Biochemist: The target is a Sua5/YciO/YrdC/YwlC family protein from Helicobacter: MALVYLVQSDTTIGLLSKDSEKLNALKGRPKNQSVLIESADFSTLKSLVRAPNAFKNLIRRSAKTTFIYPNSKAVRVIRGRHGDFLNRFKTLYSTSANLTQCAYDKEIASNLADVIVSDERGLFESSSSKIFRLYKDKKVRIR

The starting design is an 87-residue minibinder: QPNFIPKDTGDSLTMYILTENGWLIFEVKREKMKDFRKEWNEILELNKKYSKLLKEASEEEREKIEKEMSKEFSKVFDKIVELFLSQ

Modelled complex:
């Protein structure tokens, strides 16, 4: 059974797991609801989606940005310190560390996770990612 | 310095893992430690063994002992990481 990690993502404090159904259950969502995928690098991204040629440079240069690809997967390629954790897994499903419609609460979030992962920065709520939907030749801002 | 430091706080197992960019701190809940108890006990036994060896070592022996210690701890650490990835 997959573990749930509470960890500082590149954007904000998140709940991460290999098991998307477990994350959905913790959030009170349908088990088969689509969940963001965090990808350790661009090479790993290419195993998950076919990135449109028009946007490959944008994807490689973007930070703190989620793209929804033509195959409907929502993926963020991780930059910076969070990669030290994520690199061992290559991918993890990811969601914000708050209960649905609630503000982040450290004690509540800690109780949802099996493992707490931190570093000298600590664990804190921060800004969410930008989100774009990508088509073959078109980019649409979602958030 | 060792790149892996285990610590048992009673309610959880805390592991400090050195990376290129600094320390990562893993705190595993005590309930989940049942899945790692064997591996954790191996680490504690290795720590006792090498603490004694290093305390008794001459300066000339120290480097060899630290190399052996690093190899032994690395084997157990790889098991723990494998269990994390399988969980």
């Amino acid at each position: 059974m997959a573990l749930v990690y509470l960890v500082q993502s590149d954007t904000t404090i998140g709940l991460l797991s290999k098991d998307s159904e477990k994350l959905n259950a913790l959030k009170g969502r349908p088990k088969n609801q689509s969940v963001l995928i965090e990808s350790a690098d661009f090479s790993t991204l290419k195993s998950l989606v076919r990135a449109p040629n028009a946007f490959k440079n944008l994807i490689r240069r973007s930070a703190k940005t989620t793209f929804i690809y033509p195959n409907s997967k929502a993926v963020r390629v991780i930059r910076g310190r969070h990669g030290d954790f994520l690199n061992r897994f290559k991918t993890l499903y990811s969601t914000s560390a708050n209960l649905t419609q609630c503000a982040y609460d450290k004690e509540i979030a800690s109780n949802l996770a099996d493992v707490i992962v931190s570093d000298e920065r600590g664990l804190f709520e921060s800004s969410s990612s930008k989100i774009f939907r990508l088509y073959k030749d078109k980019k649409v801002r979602i958030r | 310095q060792p790149n892996f430091i285990p610590k048992d706080t009673g309610d959880s197992l805390t592991m400090y893992i050195l990376t290129e960019n600094g320390w990562l701190i893993f705190e595993v809940k005590r309930e989940k430690m049942k899945d790692f108890r064997k591996e954790w006990n191996e680490i504690l036994e290795l720590n006792k063994k090498y603490s004694k060896l290093l305390k008794e070592a001459s300066e000339e022996e120290r480097e060899k002992i630290e190399k052996e210690m690093s190899k032994e701890f690395s084997k157990v650490f790889d098991k723990i990481v494998e269990l994390f990835l399988s969980q």

How does it sit on the target?

Structural biologist: All the structures and binding effects here are computed, not measured. The binder's second strand pairs with the target, with backbone hydrogen bonds from Ile25, Glu27 and Lys29 to target Ser118, Ile116 and Asp114. Binder Leu24 and Phe26 lie against target Phe85. From the binder's second helix, Val81, Phe84 and Leu85 meet target Arg88, Leu3 and Phe89, respectively.

Biochemist: Is the first round, L24F/I25A/E27Q, favourable or unfavourable for binding?

Structural biologist: Neither; it looks neutral in the prediction. On the pairing strand, Phe24 keeps leucine's contacts with target Asp84 and Phe85 and adds Arg81, Val117 and Asp119, but binder Thr19 loses its hydrogen bond to target Asp84. Ala25 and Gln27 preserve the backbone pairing. The gains and losses may cancel, and the starting sequence remains the working design.

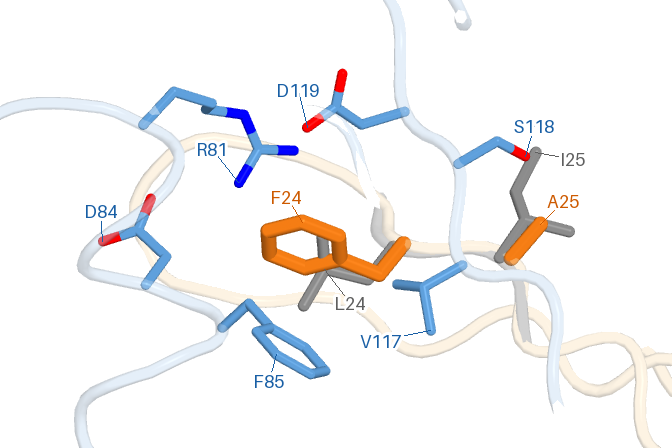
L24F/I25A near target Arg81, Asp84, Phe85, Val117, Ser118 and Asp119, with old side chains gray, new ones orange and target residues blue. The close-ups each come from a single predicted structure, whose polar contacts are dashed; the text counts only contacts that most of the models share.

Biochemist: Could L85K cost the binder some of its grip?

Structural biologist: No, the predicted grip tightens. Lys85, in the second helix, rests against target Phe89 as leucine does, and adds hydrogen bonds to the backbone of target Arg88 and, through its own backbone, to target Lys18. Lysine probably suits this spot because it combines a greasy stem with a polar tip. L85K joins the working design.

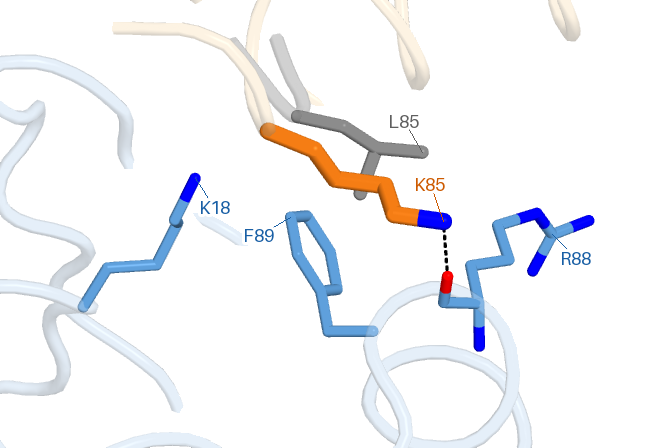
L85K beside target Lys18, Arg88 and Phe89.

Biochemist: Would K29R be a step backward?

Structural biologist: Yes, modelled binding worsens. From the pairing strand, Lys29 hydrogen-bonds to the backbones of target Ser110, Asn111, Ala113 and Asp114, whereas arginine only grazes them. The charge is unchanged, so lysine's compact tip probably fits better where this target helix ends. Lys29 stays.

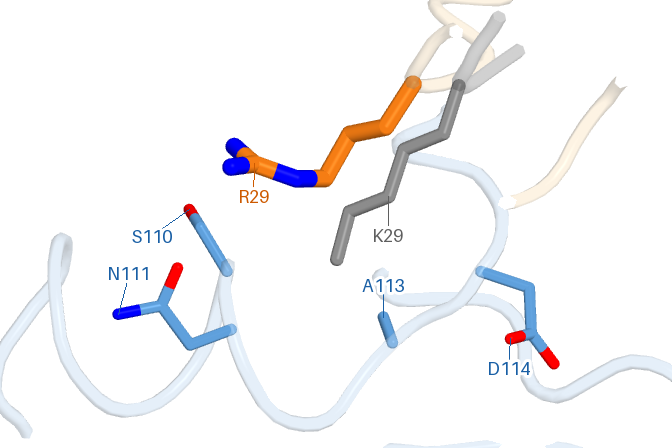
K29R beside target Ser110, Asn111, Ala113 and Asp114.

Biochemist: Could V28T/F77Q weaken the interaction?

Structural biologist: Yes, it is predicted to weaken it greatly. On the strand, Thr28 trades valine's contact with target Val115 for a hydrogen bond to the backbone of target Asp114. In the second helix, Gln77 loses phenylalanine's contact with target Arg88. Both replacements remove nonpolar surface, so either could be responsible, and neither is kept.

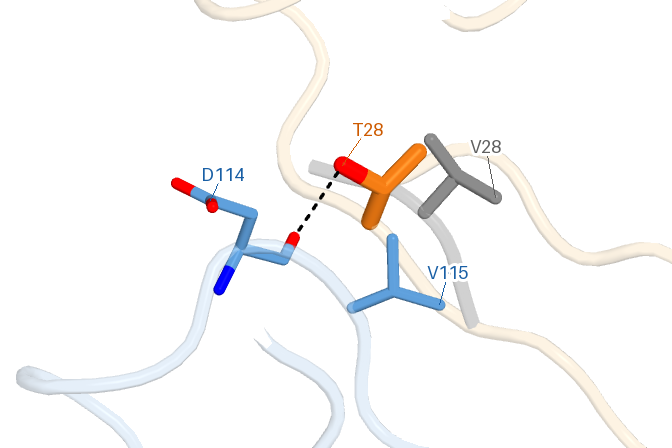
V28T beside target Asp114 and Val115.

Biochemist: What's the binding verdict on K29N?

Structural biologist: Unfavourable: weaker predicted binding. Asparagine gives up lysine's hydrogen bonds and merely brushes target Asp114, and binder Glu27 no longer lies against target Ile116. Asparagine is probably too short, and it lacks the charge. The working design keeps Lys29.

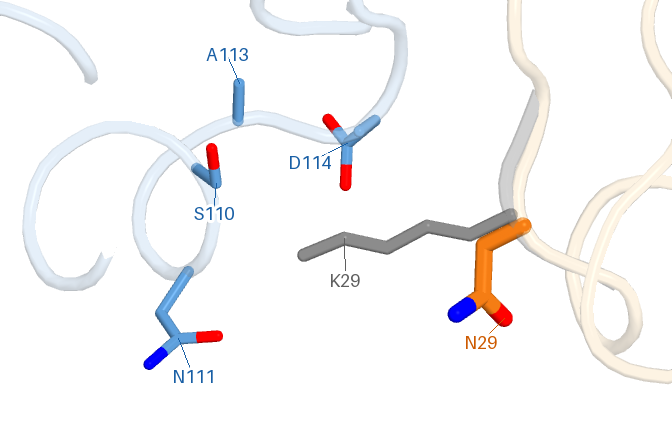
K29N beside target Ser110, Asn111, Ala113 and Asp114.

Biochemist: What happens to binding in the F84M/S86K variant?

Structural biologist: It is expected to go up. Near the end of the second helix, Met84 retains phenylalanine's contacts with target Leu3 and Phe89 but not Tyr5, while Lys86, like serine, hardly reaches target Lys18. Between them, binder Lys85 now leans on target Arg88. Flexible methionine may help the helix settle, though the two effects can't be separated. Both replacements are carried forward.

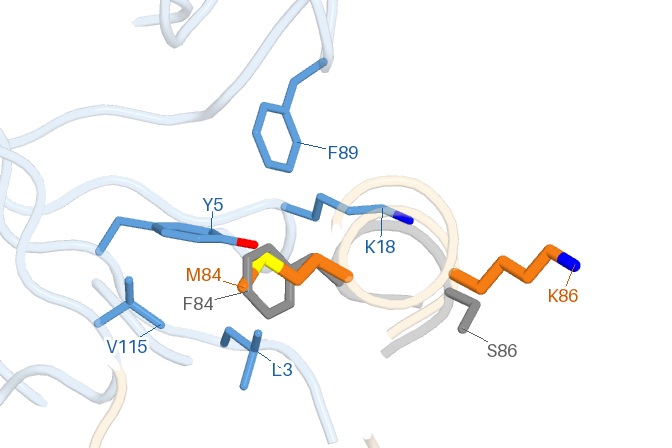
F84M/S86K beside target Leu3, Tyr5, Lys18, Phe89 and Val115.

Biochemist: Is T19D/F77Y favourable or unfavourable?

Structural biologist: Strongly unfavourable, by prediction. In the working design, loop residue Thr19 hydrogen-bonds to target Asp84, and binder Phe77 lies against target Arg88. The variant can't be placed reliably, so its contacts are unknown. The new aspartate might repel target Asp84, and tyrosine's hydroxyl may also interfere. The pair is dropped.

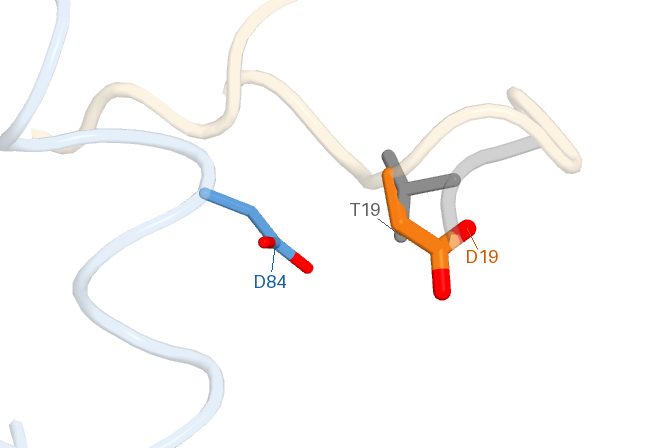
T19D near target Asp84, with the variant laid onto the earlier design's pose.

Biochemist: Could P6A/I25V loosen the binder's hold?

Structural biologist: No, the modelled hold stays about as before. Neither proline nor alanine at loop position 6 has a lasting target contact. Val25 keeps the backbone bond to target Ser118 but loses isoleucine's packing against that residue and neighbouring Asp119, apparently at little cost here. The working design is unchanged.

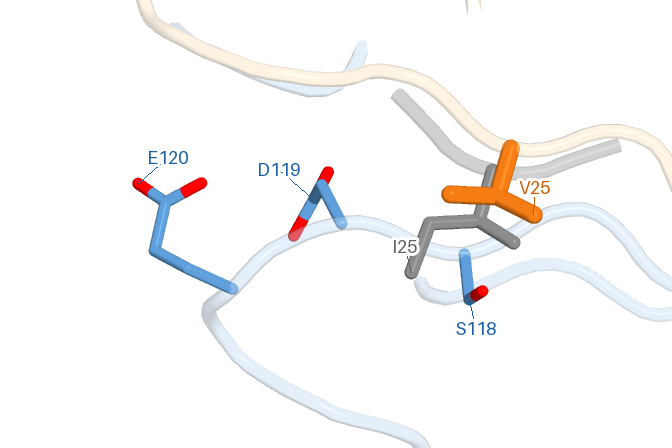
I25V beside target Ser118, Asp119 and Glu120.

Biochemist: Would T14I/I25V/E39L set this binder back?

Structural biologist: No, it is a predicted step forward. Positions 14, in the first strand, and 39, in the first helix, have no steady target contact before or after, and Val25 again keeps only its backbone bond. Elsewhere, binder Ser74 gains a hydrogen bond to target Arg88, and binder Lys32 and Val81 reach target Leu3 and Phe89. Meanwhile binder Thr19 lets go of target Asp84, and binder Lys29 of target Asn111. The more hydrophobic Ile14 and Leu39 may adjust the binder's own packing, but no single replacement can take the credit. All three are kept.

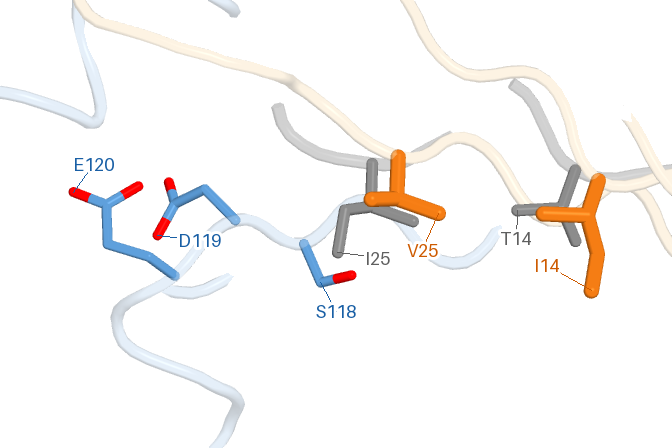
T14I/I25V, with target Ser118, Asp119 and Glu120.

Biochemist: Could F77W weaken the interaction?

Structural biologist: Yes, the computed interaction is weaker. Tryptophan still lies against target Arg88, but binder Asn21 and Met84 lose their packing with target Arg81 and Val115, although binder Phe36 gains target Leu3. The larger ring may nudge the rest of the interface out of place. Phe77 stays.

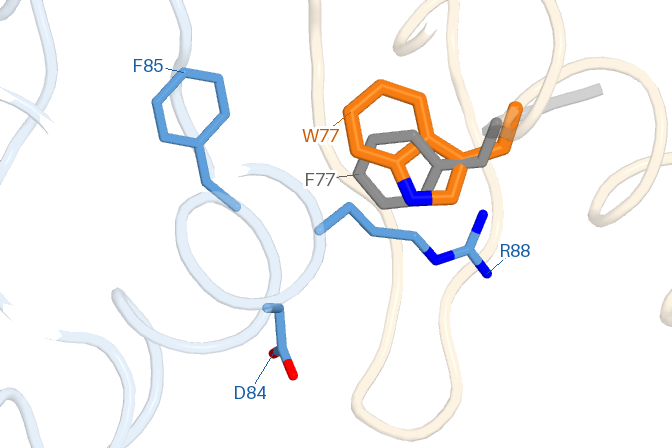
F77W beside target Asp84, Phe85 and Arg88.

Biochemist: What's the verdict on K29Y/D78E?

Structural biologist: Unfavourable: far weaker predicted binding. The binder takes a different pose, in which neither new residue holds the target. Lys29's bonds to the backbones of target Ser110, Ala113 and Asp114 are gone, as is the salt bridge from Asp78, in the binder's second helix, to target Arg88. Losing both polar anchors plausibly explains the fall, and neither replacement is kept.

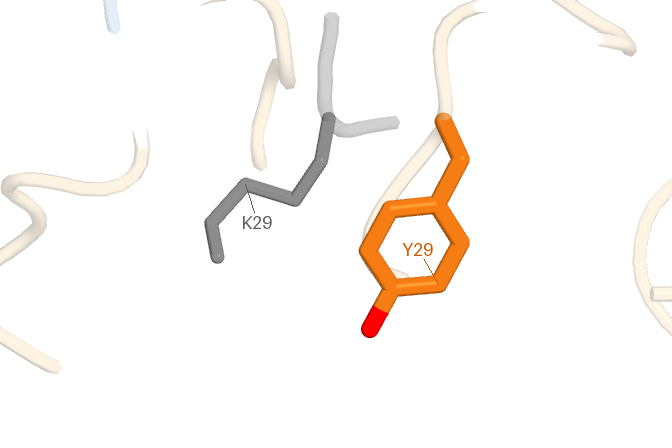
K29Y, with the old binder laid onto the new pose and no target residue close enough to draw.

Biochemist: What happens to binding with Q1S/V25I?

Structural biologist: It goes up in the prediction. The restored Ile25 nestles against target Ser118, in addition to the backbone bond that valine also makes. Position 1, at the binder's tip, has no stable target contact either way. Isoleucine's extra carbon may help, but the earlier rounds with valine show no consistent advantage for it. Both replacements enter the working design.

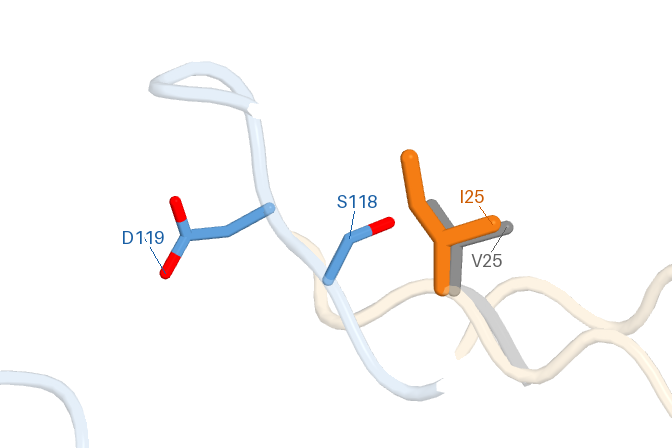
V25I beside target Ser118 and Asp119.

Biochemist: Would you call P2V/I25V favourable or unfavourable?

Structural biologist: Very unfavourable, as modelled. Val25 keeps its backbone bond but loses the packing against target Ser118, and loop position 2 engages the target in neither form. The pose shifts, parting binder Lys32 from target Leu3, and binder Ser74 and Phe77 from target Arg88. Since other rounds tolerate valine at 25, losing the rigid proline may matter, alone or in combination. The pair is discarded.

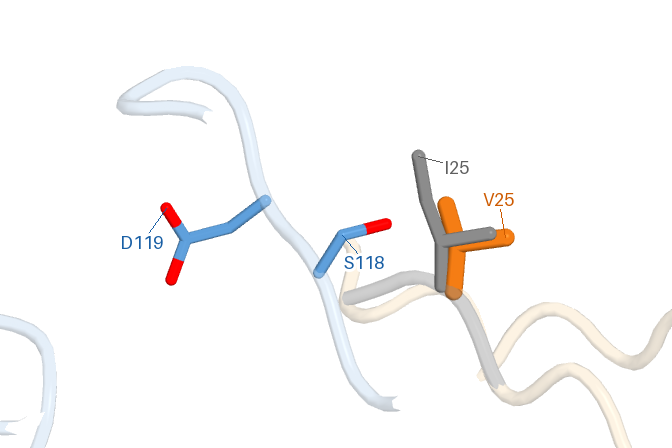
I25V beside target Ser118 and Asp119.

Biochemist: Could F77Y alone cost the binder some grip?

Structural biologist: Yes, the predicted grip loosens sharply. Tyrosine keeps the contact with target Arg88 and even adds a hydrogen bond to the backbone of target Asp84, so the contacts don't explain the loss. Perhaps stripping water from the hydroxyl costs more than the bond repays. This replacement may also account for much of the T19D/F77Y result. Phe77 remains.

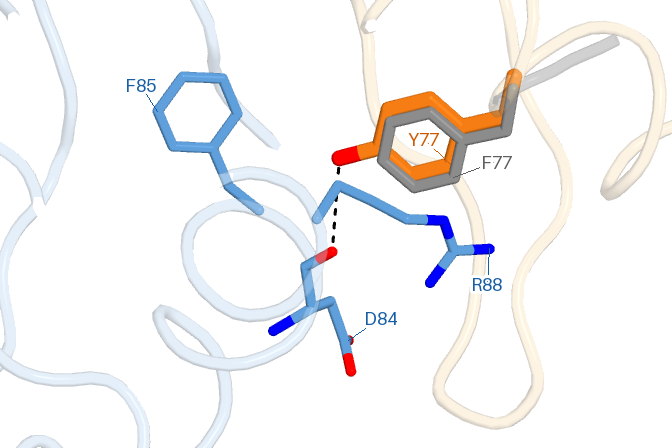
F77Y beside target Asp84, Phe85 and Arg88.

Biochemist: Would F26Y/F77V be a step backward?

Structural biologist: Yes, binding is expected to worsen. On the strand, Tyr26 meets target Phe85 and Val117 just as phenylalanine does. Val77 no longer holds target Arg88, and binder Ser74 loses its bond to that arginine, though binder Thr19 regains target Asp84. Valine may be too short, but a cost from the new hydroxyl can't be excluded. Both phenylalanines stay.

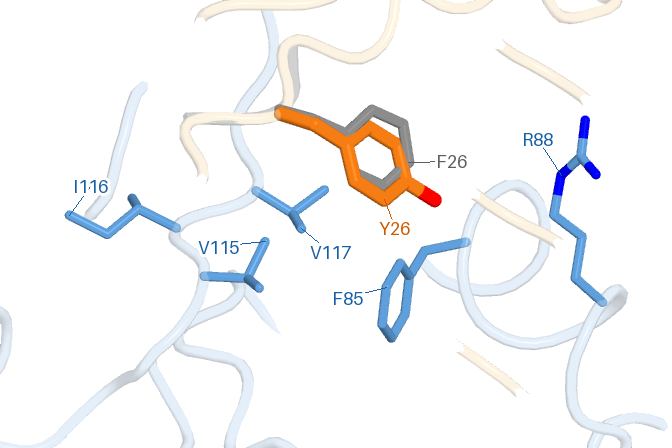
F26Y among target Phe85, Arg88, Val115, Ile116 and Val117.

Biochemist: Could N3E/I25V weaken the interaction?

Structural biologist: Unlikely; it is predicted to stay similar. Loop position 3 has no persistent target contact as asparagine or glutamate. Val25 sheds the packing against target Ser118 but keeps the backbone bond, which again suggests that this packing is dispensable. Neither replacement is adopted.

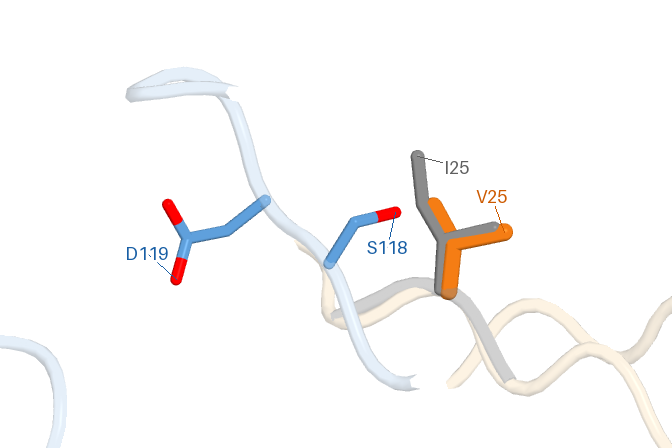
I25V next to target Ser118 and Asp119.

Biochemist: What's the binding verdict on W40F?

Structural biologist: Indifferent: no real change in computed binding. Neither ring at this position in the first helix makes steady contact with the target, and phenylalanine presumably fills tryptophan's place well enough. Trp40 stays.

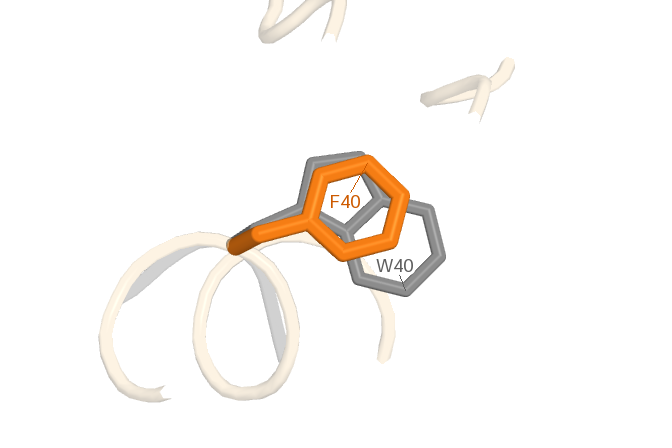
W40F, with no target residue close enough to draw.

Biochemist: Which design comes out best overall?

Structural biologist: The one carrying Q1S/T14I/E39L/F84M/L85K/S86K, with position 25 back at isoleucine. It is predicted to bind far better than the start, and its interface is modelled with confidence.

Its sequence is: SPNFIPKDTGDSLIMYILTENGWLIFEVKREKMKDFRKLWNEILELNKKYSKLLKEASEEEREKIEKEMSKEFSKVFDKIVELMKKQ

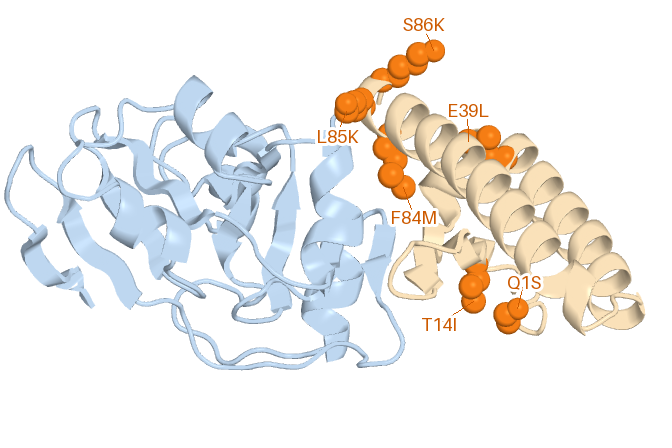
The whole final complex, with the target pale blue, the binder pale orange and side chains that differ from the start as orange spheres.

Biochemist: So what does this target want from a binder?

Structural biologist: The predictions favour a strand whose positions 25, 27 and 29 pair with the backbone of target Ser118, Ile116 and Asp114, with hydrophobic side chains at binder positions 24 and 26 covering target Phe85. At binder position 29 they favour lysine, whose tip reaches the target backbone around Ser110, over arginine or asparagine.

Along the binder's second helix, they favour surrounding target Arg88 with a hydrogen-bonding serine at 74, a plain phenylalanine ring at 77, a salt-bridging aspartate at 78 and a nonpolar valine at 81. Lysine at 85 adds hydrogen bonds while still covering target Phe89. Binder Met84, introduced together with Lys86, ends up against the hydrophobic patch of target Leu3, Tyr5, Phe89 and Val115.

They argue against enlarging binder Phe77 or giving it a hydroxyl and, less certainly because the replacements come in pairs, against removing its ring or changing binder Pro2, Val28 or Asp78. An extra hydrogen bond or a conserved charge is not enough by itself to preserve predicted binding.